The starting design was a 126-residue nanobody, modelled against the glutathione S-transferase GstB from Alphaproteobacteria. Every structure and outcome here came from computation, and no affinity was measured.

Target: MMRVWGRKSSSNVQKVLWALEELGQSYEHEIVGGIYGGKDRVEYASKTPTKLVPVLEDGDLAIWESHSILRYLARKFPDSEIGIDSNRTEAEINCWIDYNSSAFQPALIGLFWELVRTPSAQRSKANEEKNYKALIAASAIVSEQLQNKDFLLGSFSIADIALGTLMYRMRDVAPNLAGTPPLTRWYDRLLERPGYTKFVTTSYEELRAKD

Starting design: EVQLVESGGGLVQAGDSLRLSCTASGRSISGDYVAWFRQAPGKEREFVSVIQVAIGKTDYADSVRGRFSISADSAKNTVYLQMNSLKPEDTAVYYCAVIEADDPFDPERAAHYEHWGQGTQVTVSS

Predicted structure:
Amino acid sequence: MMRVWGRKSSSNVQKVLWALEELGQSYEHEIVGGIYGGKDRVEYASKTPTKLVPVLEDGDLAIWESHSILRYLARKFPDSEIGIDSNRTEAEINCWIDYNSSAFQPALIGLFWELVRTPSAQRSKANEEKNYKALIAASAIVSEQLQNKDFLLGSFSIADIALGTLMYRMRDVAPNLAGTPPLTRWYDRLLERPGYTKFVTTSYEELRAKD
Amino acid sequence: EVQLVESGGGLVQAGDSLRLSCTASGRSISGDYVAWFRQAPGKEREFVSVIQVAIGKTDYADSVRGRFSISADSAKNTVYLQMNSLKPEDTAVYYCAVIEADDPFDPERAAHYEHWGQGTQVTVSS
């Protein structure tokens, strides 16, 4: 039996819940973090050195870092649609997931923090512009890849889960960038996935800063 | 509700060292980011240093890098700022602040921190 730890409003937790839905896997879901607290519970705290969300338990194994969890699941189910069954597929997935970690997600989440999680009187135009500029560069690379492909690797994979999870929020905070034709076509395909609509396109109003 | 108390401030000469403490009560800070900010008279509050307590990952403002060192003692629920080679420009009220972040965020933005101490004065005379 697998167990997922983390609040549903975390985009990183959403990646894992979406992946488990794609795999048809049952799991228990324990809410921790943010306004829900619970990070001092020994059942959670003993399973992660960073005390961040998500954490996946699979029997005696505890895995932290959402992208590590995605890779674990893809290798555990190599014959699944999102499975990894070759060094080539793994290398291609890792390019996109590592790029997400180094560029795409930091830019998007930085903008999201500024526009959603920072009280309006305390927002920094310079910080907003810095993150938006970084997002222009990162999304152009993603958009170019998607010009002639349905998904980042051609077929649906955990690369699409890792980056695609961020598109729902990107459409709110950067609609002009998210609305380009390749990204719109990709987003429309992601919306066809039940796991996306079930876990990703959900409210994050609990994260919104009070004015 | 977490409460933060800073201590260790004082009047020192340029070139001296001081160690500040930020002790938390009400809950454990082992899952938190804890930062030091400072505010000189007539200036905005500025970032000094941050530690992600669980892993000991640290960062510093350029103006203090190499002179200041942040550390945590989770057993004492306390974060320290060791300030070496103090300059008159370091004169400020020093505040600690905490956030329980479970996603990446910008640790240099004071607006992102949830709880603050009342501050401790550091005065560095020339």

Numbering runs sequentially along each chain, not by an antibody scheme. The binder's CDR2 rested on target T50 and K51. Its CDR3 lay across target W113, with D102 and D103 pairing with target R7, and R109 with target E114. Each round edited the baseline, the best design so far.

Round 1 changed G to K at position 31 in CDR1, which grazed target K39 and K51, and I to V at position 55 in CDR2, which rested on target T50. For predicted binding, this was a large step backward from the baseline. No reliable pose emerged. A lysine beside two target lysines may have been repelled, though valine also offered less packing surface.

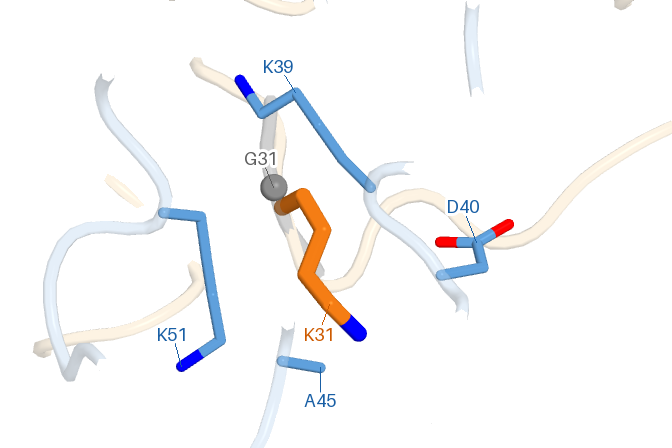
G to K at position 31 near target K39 and K51, with the old side chain gray, the new orange and target residues blue. Dashes in these pictures mark polar contacts in a single prediction; the text goes by what most predictions agree on, which may be fewer bonds.

Round 2 changed G to S at position 31, near the same lysines, and E to Q at position 100 in CDR3, which leaned on target K39. In a word, the prediction was worse. S31 only brushed the target and Q100 kept no steady contact, despite new backbone hydrogen bonds nearby. Removing a negative charge beside target K39 was a plausible cost.

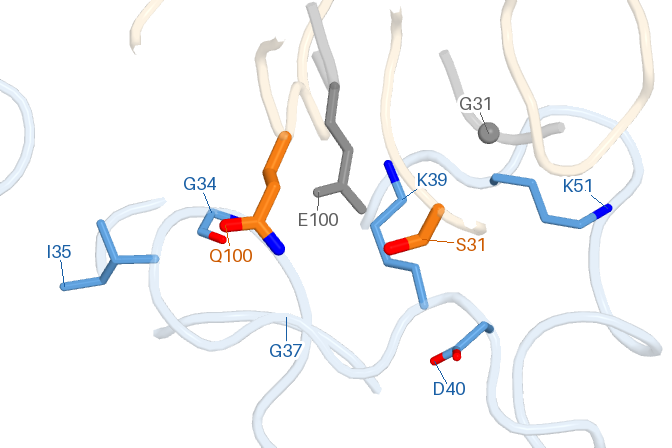
E to Q at position 100 and G to S at position 31, with target K39, D40 and K51.

Round 3 changed S to A at position 30, which skimmed target D40 and K51, and R to Y at position 109, which paired with target E114 and hydrogen-bonded to the target's Q122 backbone. With these edits, predicted binding was greatly reduced. The model found no convincing pose, perhaps because tyrosine could not replace the salt bridge.

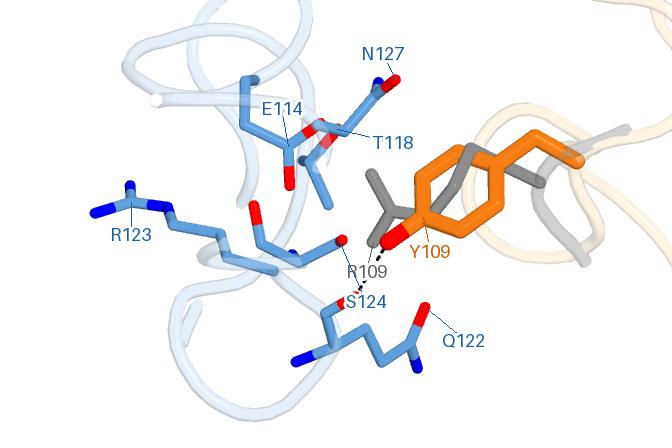
R to Y at position 109, with target E114 and Q122.

Round 4 changed S to G at position 30, at the edge of the interface, and A to L at position 111, which sat against target Q122. The variant was predicted to perform far worse than the baseline. Its placement was uncertain; leucine may have crowded target Q122, or glycine loosened CDR1.

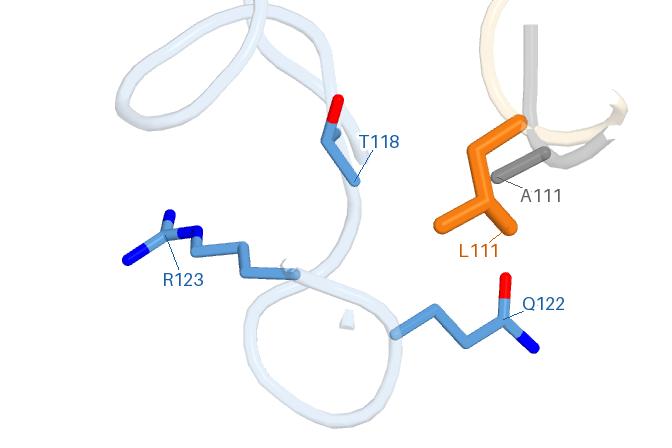
A to L at position 111, with target T118, Q122 and R123.

Round 5 changed A to V at position 101, which grazed target K39 and L52, and D to T at position 103, which paired with target R7. The computed call was weaker binding. V101 reached target W113 and hydrogen-bonded to target K39 through its backbone, but T103 made only glancing contacts, and binder P104 lost its backbone bond to target W113. The missing salt bridge probably outweighed the gains.

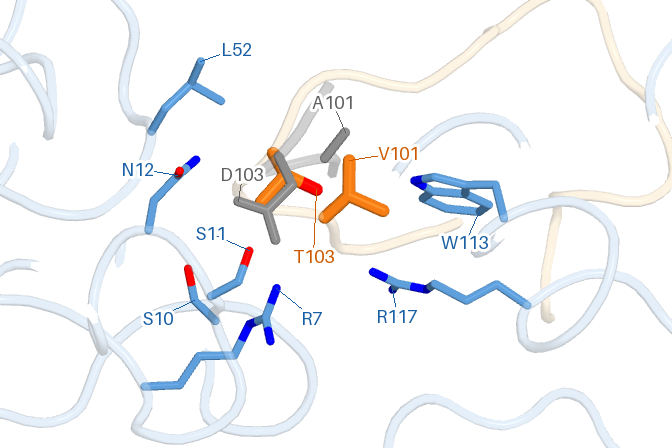
D to T at position 103 and A to V at position 101, with target R7, L52 and W113.

Round 6 changed F to Y at position 105 and H to Y at position 112. Both old rings lay against target W113, and the histidine also hydrogen-bonded to target T118. Predicted affinity rose sharply, and this became the baseline. Both tyrosines kept the packing, Y112 hydrogen-bonded to target E114 and N127, and binder D102 gained a salt bridge to target R117, though some neighbouring contacts lapsed. Hydroxyl-tipped rings seemed to suit a tryptophan bordered by polar residues, but neither edit was tested alone.

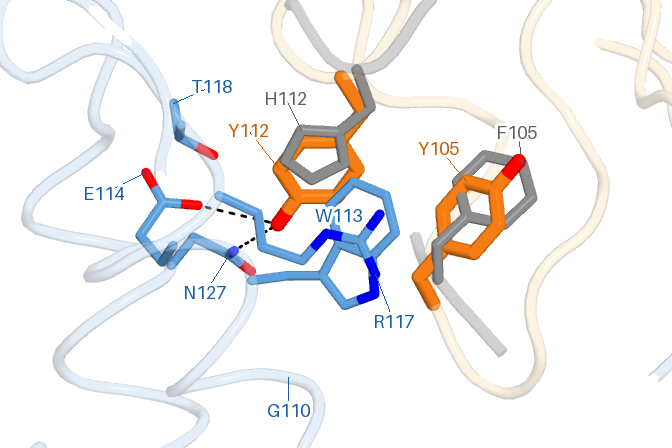
F to Y at position 105 and H to Y at position 112, with target W113, E114 and N127.

Round 7 changed R to T at position 109, the partner of target E114, and Y to P at position 112, which touched target W113, E114 and N127. In binding terms, the model saw a major step back. No dependable pose remained. A charge and an aromatic ring had gone together, and proline may also have bent the loop.

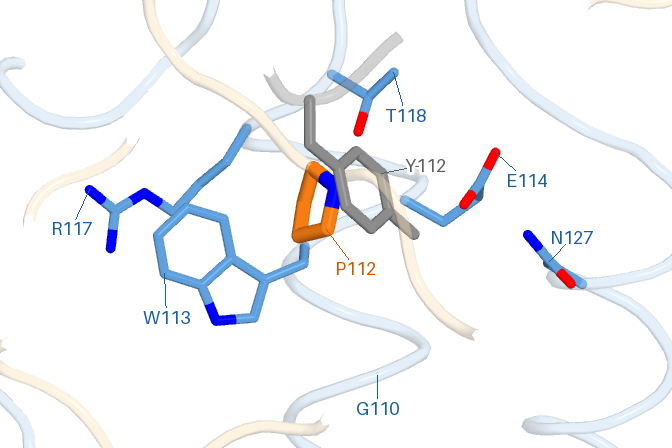
Y to P at position 112, with target W113, E114 and N127.

Round 8 changed I to W at position 55, which rested on target T50, and P to D at position 104, which brushed target I109 and W113. Put briefly, the prediction was far worse. W55 spread onto target P49 and W64, and D104 hydrogen-bonded to target N12 and W113. However, binder I99 left target W113 and Y112 lost its bond to target E114, suggesting that CDR3 had shifted.

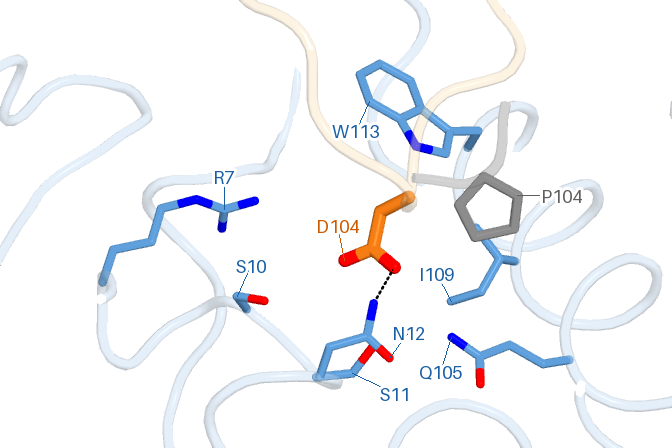
P to D at position 104, with target N12, I109 and W113.

Round 9 changed S to T at position 28, which grazed target D40, and E to D at position 100, which contacted target G33 and G34 and paired with target K39. With both applied, predicted binding was enhanced, and the edits were carried forward. T28 settled against target D40, and D100 kept the salt bridge and the bond to the target's G34 backbone. Binder D102 traded target R7 and R117 for K39, L52 and V53. The shorter acid may have seated the loop more snugly, though threonine could share the credit.

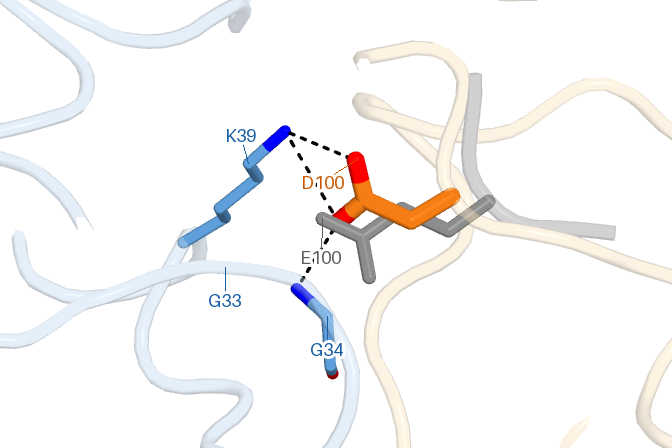
E to D at position 100, with target G33, G34 and K39.

Round 10 changed A to E at position 54, which sat against target T50 and K51, and R to K at position 109, which bridged target E114 and Q122. Against the target, this variant was modelled as far worse than the baseline. It had no trustworthy pose. Lysine kept the charge but lacked arginine's forked hydrogen-bonding tip, and glutamate may not have fitted.

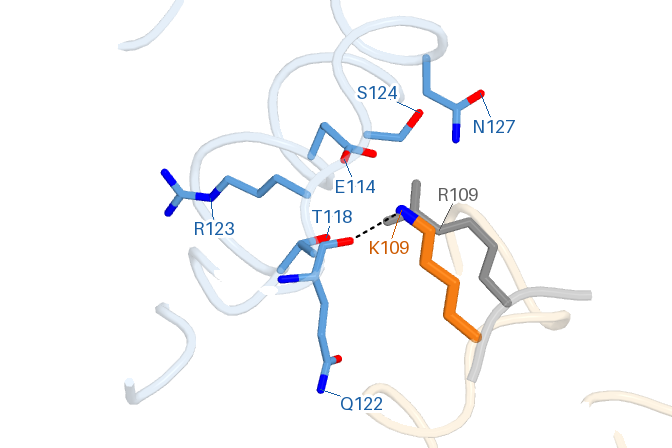
R to K at position 109, with target E114 and Q122.

Round 11 changed G to F at position 31, beside target K39 and K51, and D to E at position 103, which now paired with target R7 and R117 and bonded through its backbone to target W113. The call on predicted binding was much weaker. No pose was firmly supported. The longer acid may have overshot the arginines, or phenylalanine crowded CDR1.

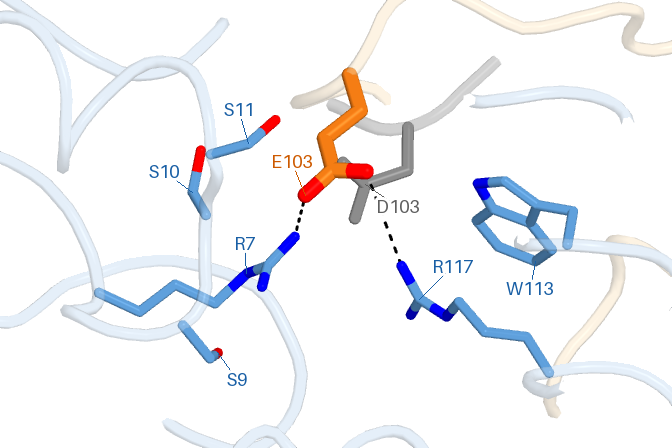
D to E at position 103, with target R7, W113 and R117.

Round 12 changed T to H at position 28, which rested on target D40, and G to Y at position 31, which skimmed target K39 and K51. Expected affinity fell steeply. Y31 pressed against all three, but H28 held no steady contact, and binder A54, D100 and D102 each lost packing. The ring may have propped the binder away from its seat.

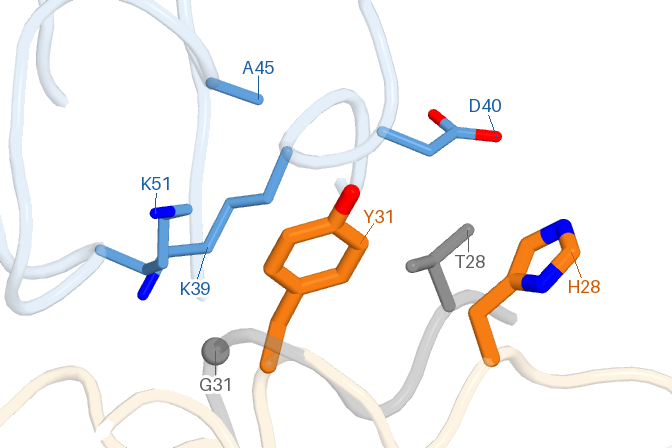
G to Y at position 31 and T to H at position 28, with target K39, D40 and K51.

Round 13 changed S to T at position 30, which grazed target K51, and D to I at position 102, which paired with target K39, lay against L52 and V53, and bonded to the V53 backbone. For modelled binding, this was a large setback. T30 had no steady contact and I102 only fleeting ones. Despite its hydrophobic neighbours, position 102 apparently needed a polar, charged group.

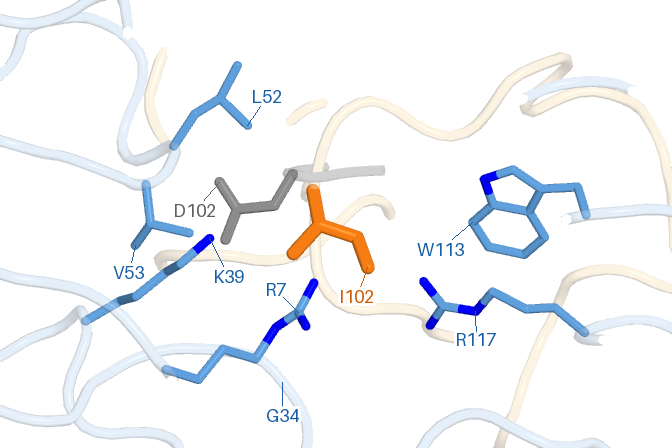
D to I at position 102, with target K39, L52 and V53.

Round 14 changed D to N at position 103, the partner of target R7 and R117, and A to Q at position 111, against target Q122. In short, the prediction was much worse. Q111 kept its contact and N103 still hydrogen-bonded to both arginines, but without salt bridges, and binder Y105 lost its bond to target E114. Shape without charge seemed insufficient at 103, although Q111 may have contributed.

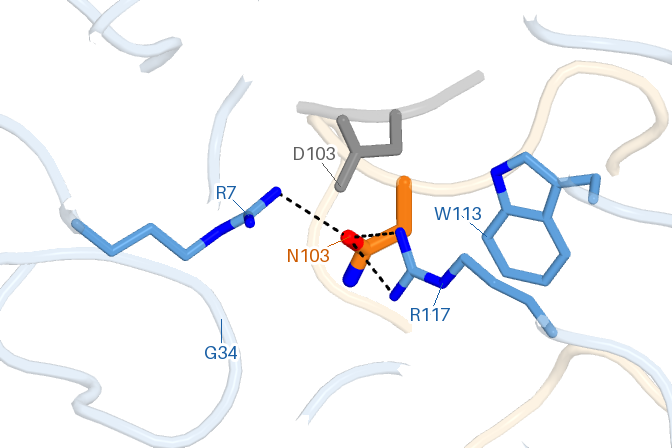
D to N at position 103, with target R7, W113 and R117.

Round 15 changed A to W at position 54, against target T50 and K51, and D to K at position 103, between target R7 and R117. These edits cut predicted binding severely. No credible pose was found. Lysine was probably repelled by the arginines, and tryptophan may have been too bulky.

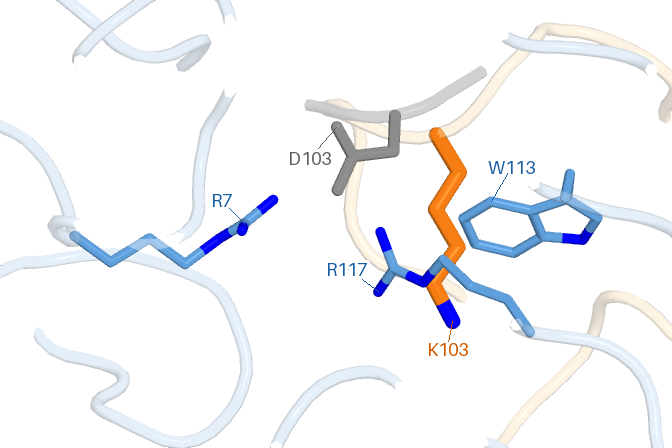
D to K at position 103, with target R7 and R117.

Round 16 changed T to K at position 28, which rested on target D40, and E to V at position 114, a binder residue with no steady target contact. The variant performed worse than the baseline in the model. K28 touched target D40 without forming a salt bridge, and V114 stayed clear. Some CDR3 contacts came and others went, without clearly explaining the loss.

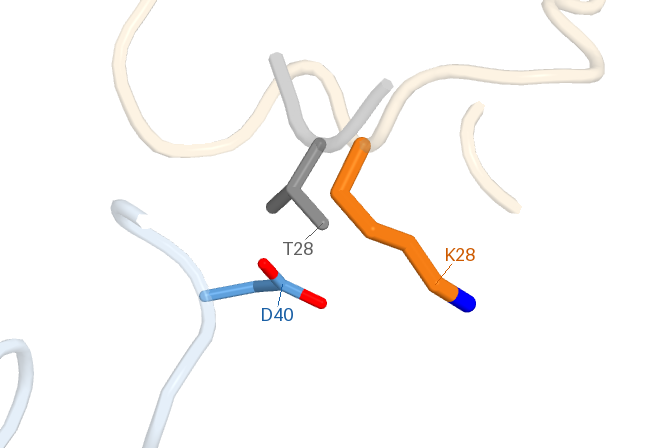
T to K at position 28, with target D40.

Round 17 changed D to F at position 102, which held target K39, L52 and V53, and Y to R at position 105, which lay on target G110, W113 and E114 and hydrogen-bonded to E114 and N131. The computed verdict was far weaker binding. The pose became unreliable, probably because two well-connected side chains were replaced at once.

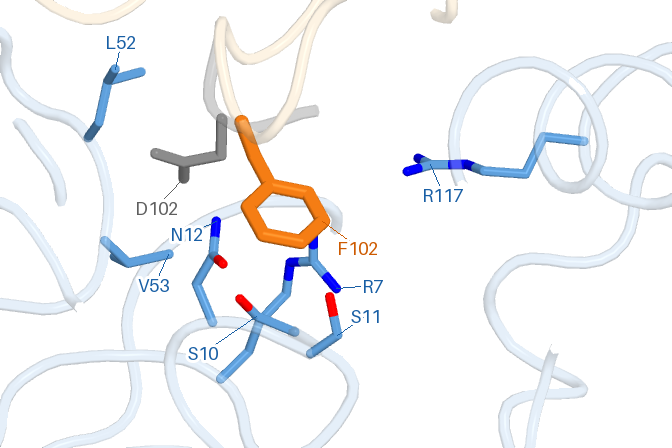
D to F at position 102, with target R7, L52 and V53.

Round 18 changed T to K at position 28, beside target D40, and D to W at position 103, which paired with target R7 and R117. Predicted affinity dropped far below the baseline. K28 still touched target D40, and W103 packed against target G34, W113, R117 and L207. The drop exceeded that in round 16, which shared K28, suggesting that bulk could not replace the salt bridges.

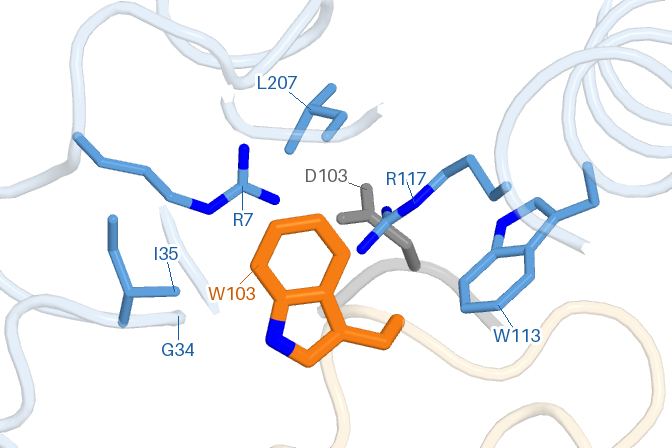
D to W at position 103, with target R7, W113, R117 and L207.

The best design came from round 9 and carried T28, D100, Y105 and Y112. It was predicted to bind far better than the start, with a confidently modelled interface.

Final design: EVQLVESGGGLVQAGDSLRLSCTASGRTISGDYVAWFRQAPGKEREFVSVIQVAIGKTDYADSVRGRFSISADSAKNTVYLQMNSLKPEDTAVYYCAVIDADDPYDPERAAYYEHWGQGTQVTVSS

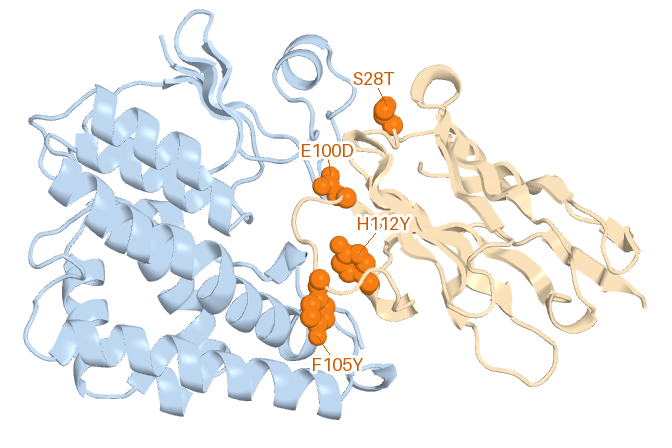
The final complex, with the target pale blue, the binder pale orange and the side chains that differ from the start as orange spheres.

The predictions favored short acids in CDR3 facing the target's basic residues: D100 and D102 at target K39, and D103 between target R7 and R117. They favored binder I99, Y105 and Y112 around target W113, and arginine at 109 for target E114 and Q122. At the edges, they favored T28, G31, A54, I55 and A111, all of modest size. Because edits came in pairs, single-position preferences remained inferences. The models argued against neutralizing or lengthening the acids, replacing R109, and adding bulk at 31, 54, 55 or 111, even where it created new contacts.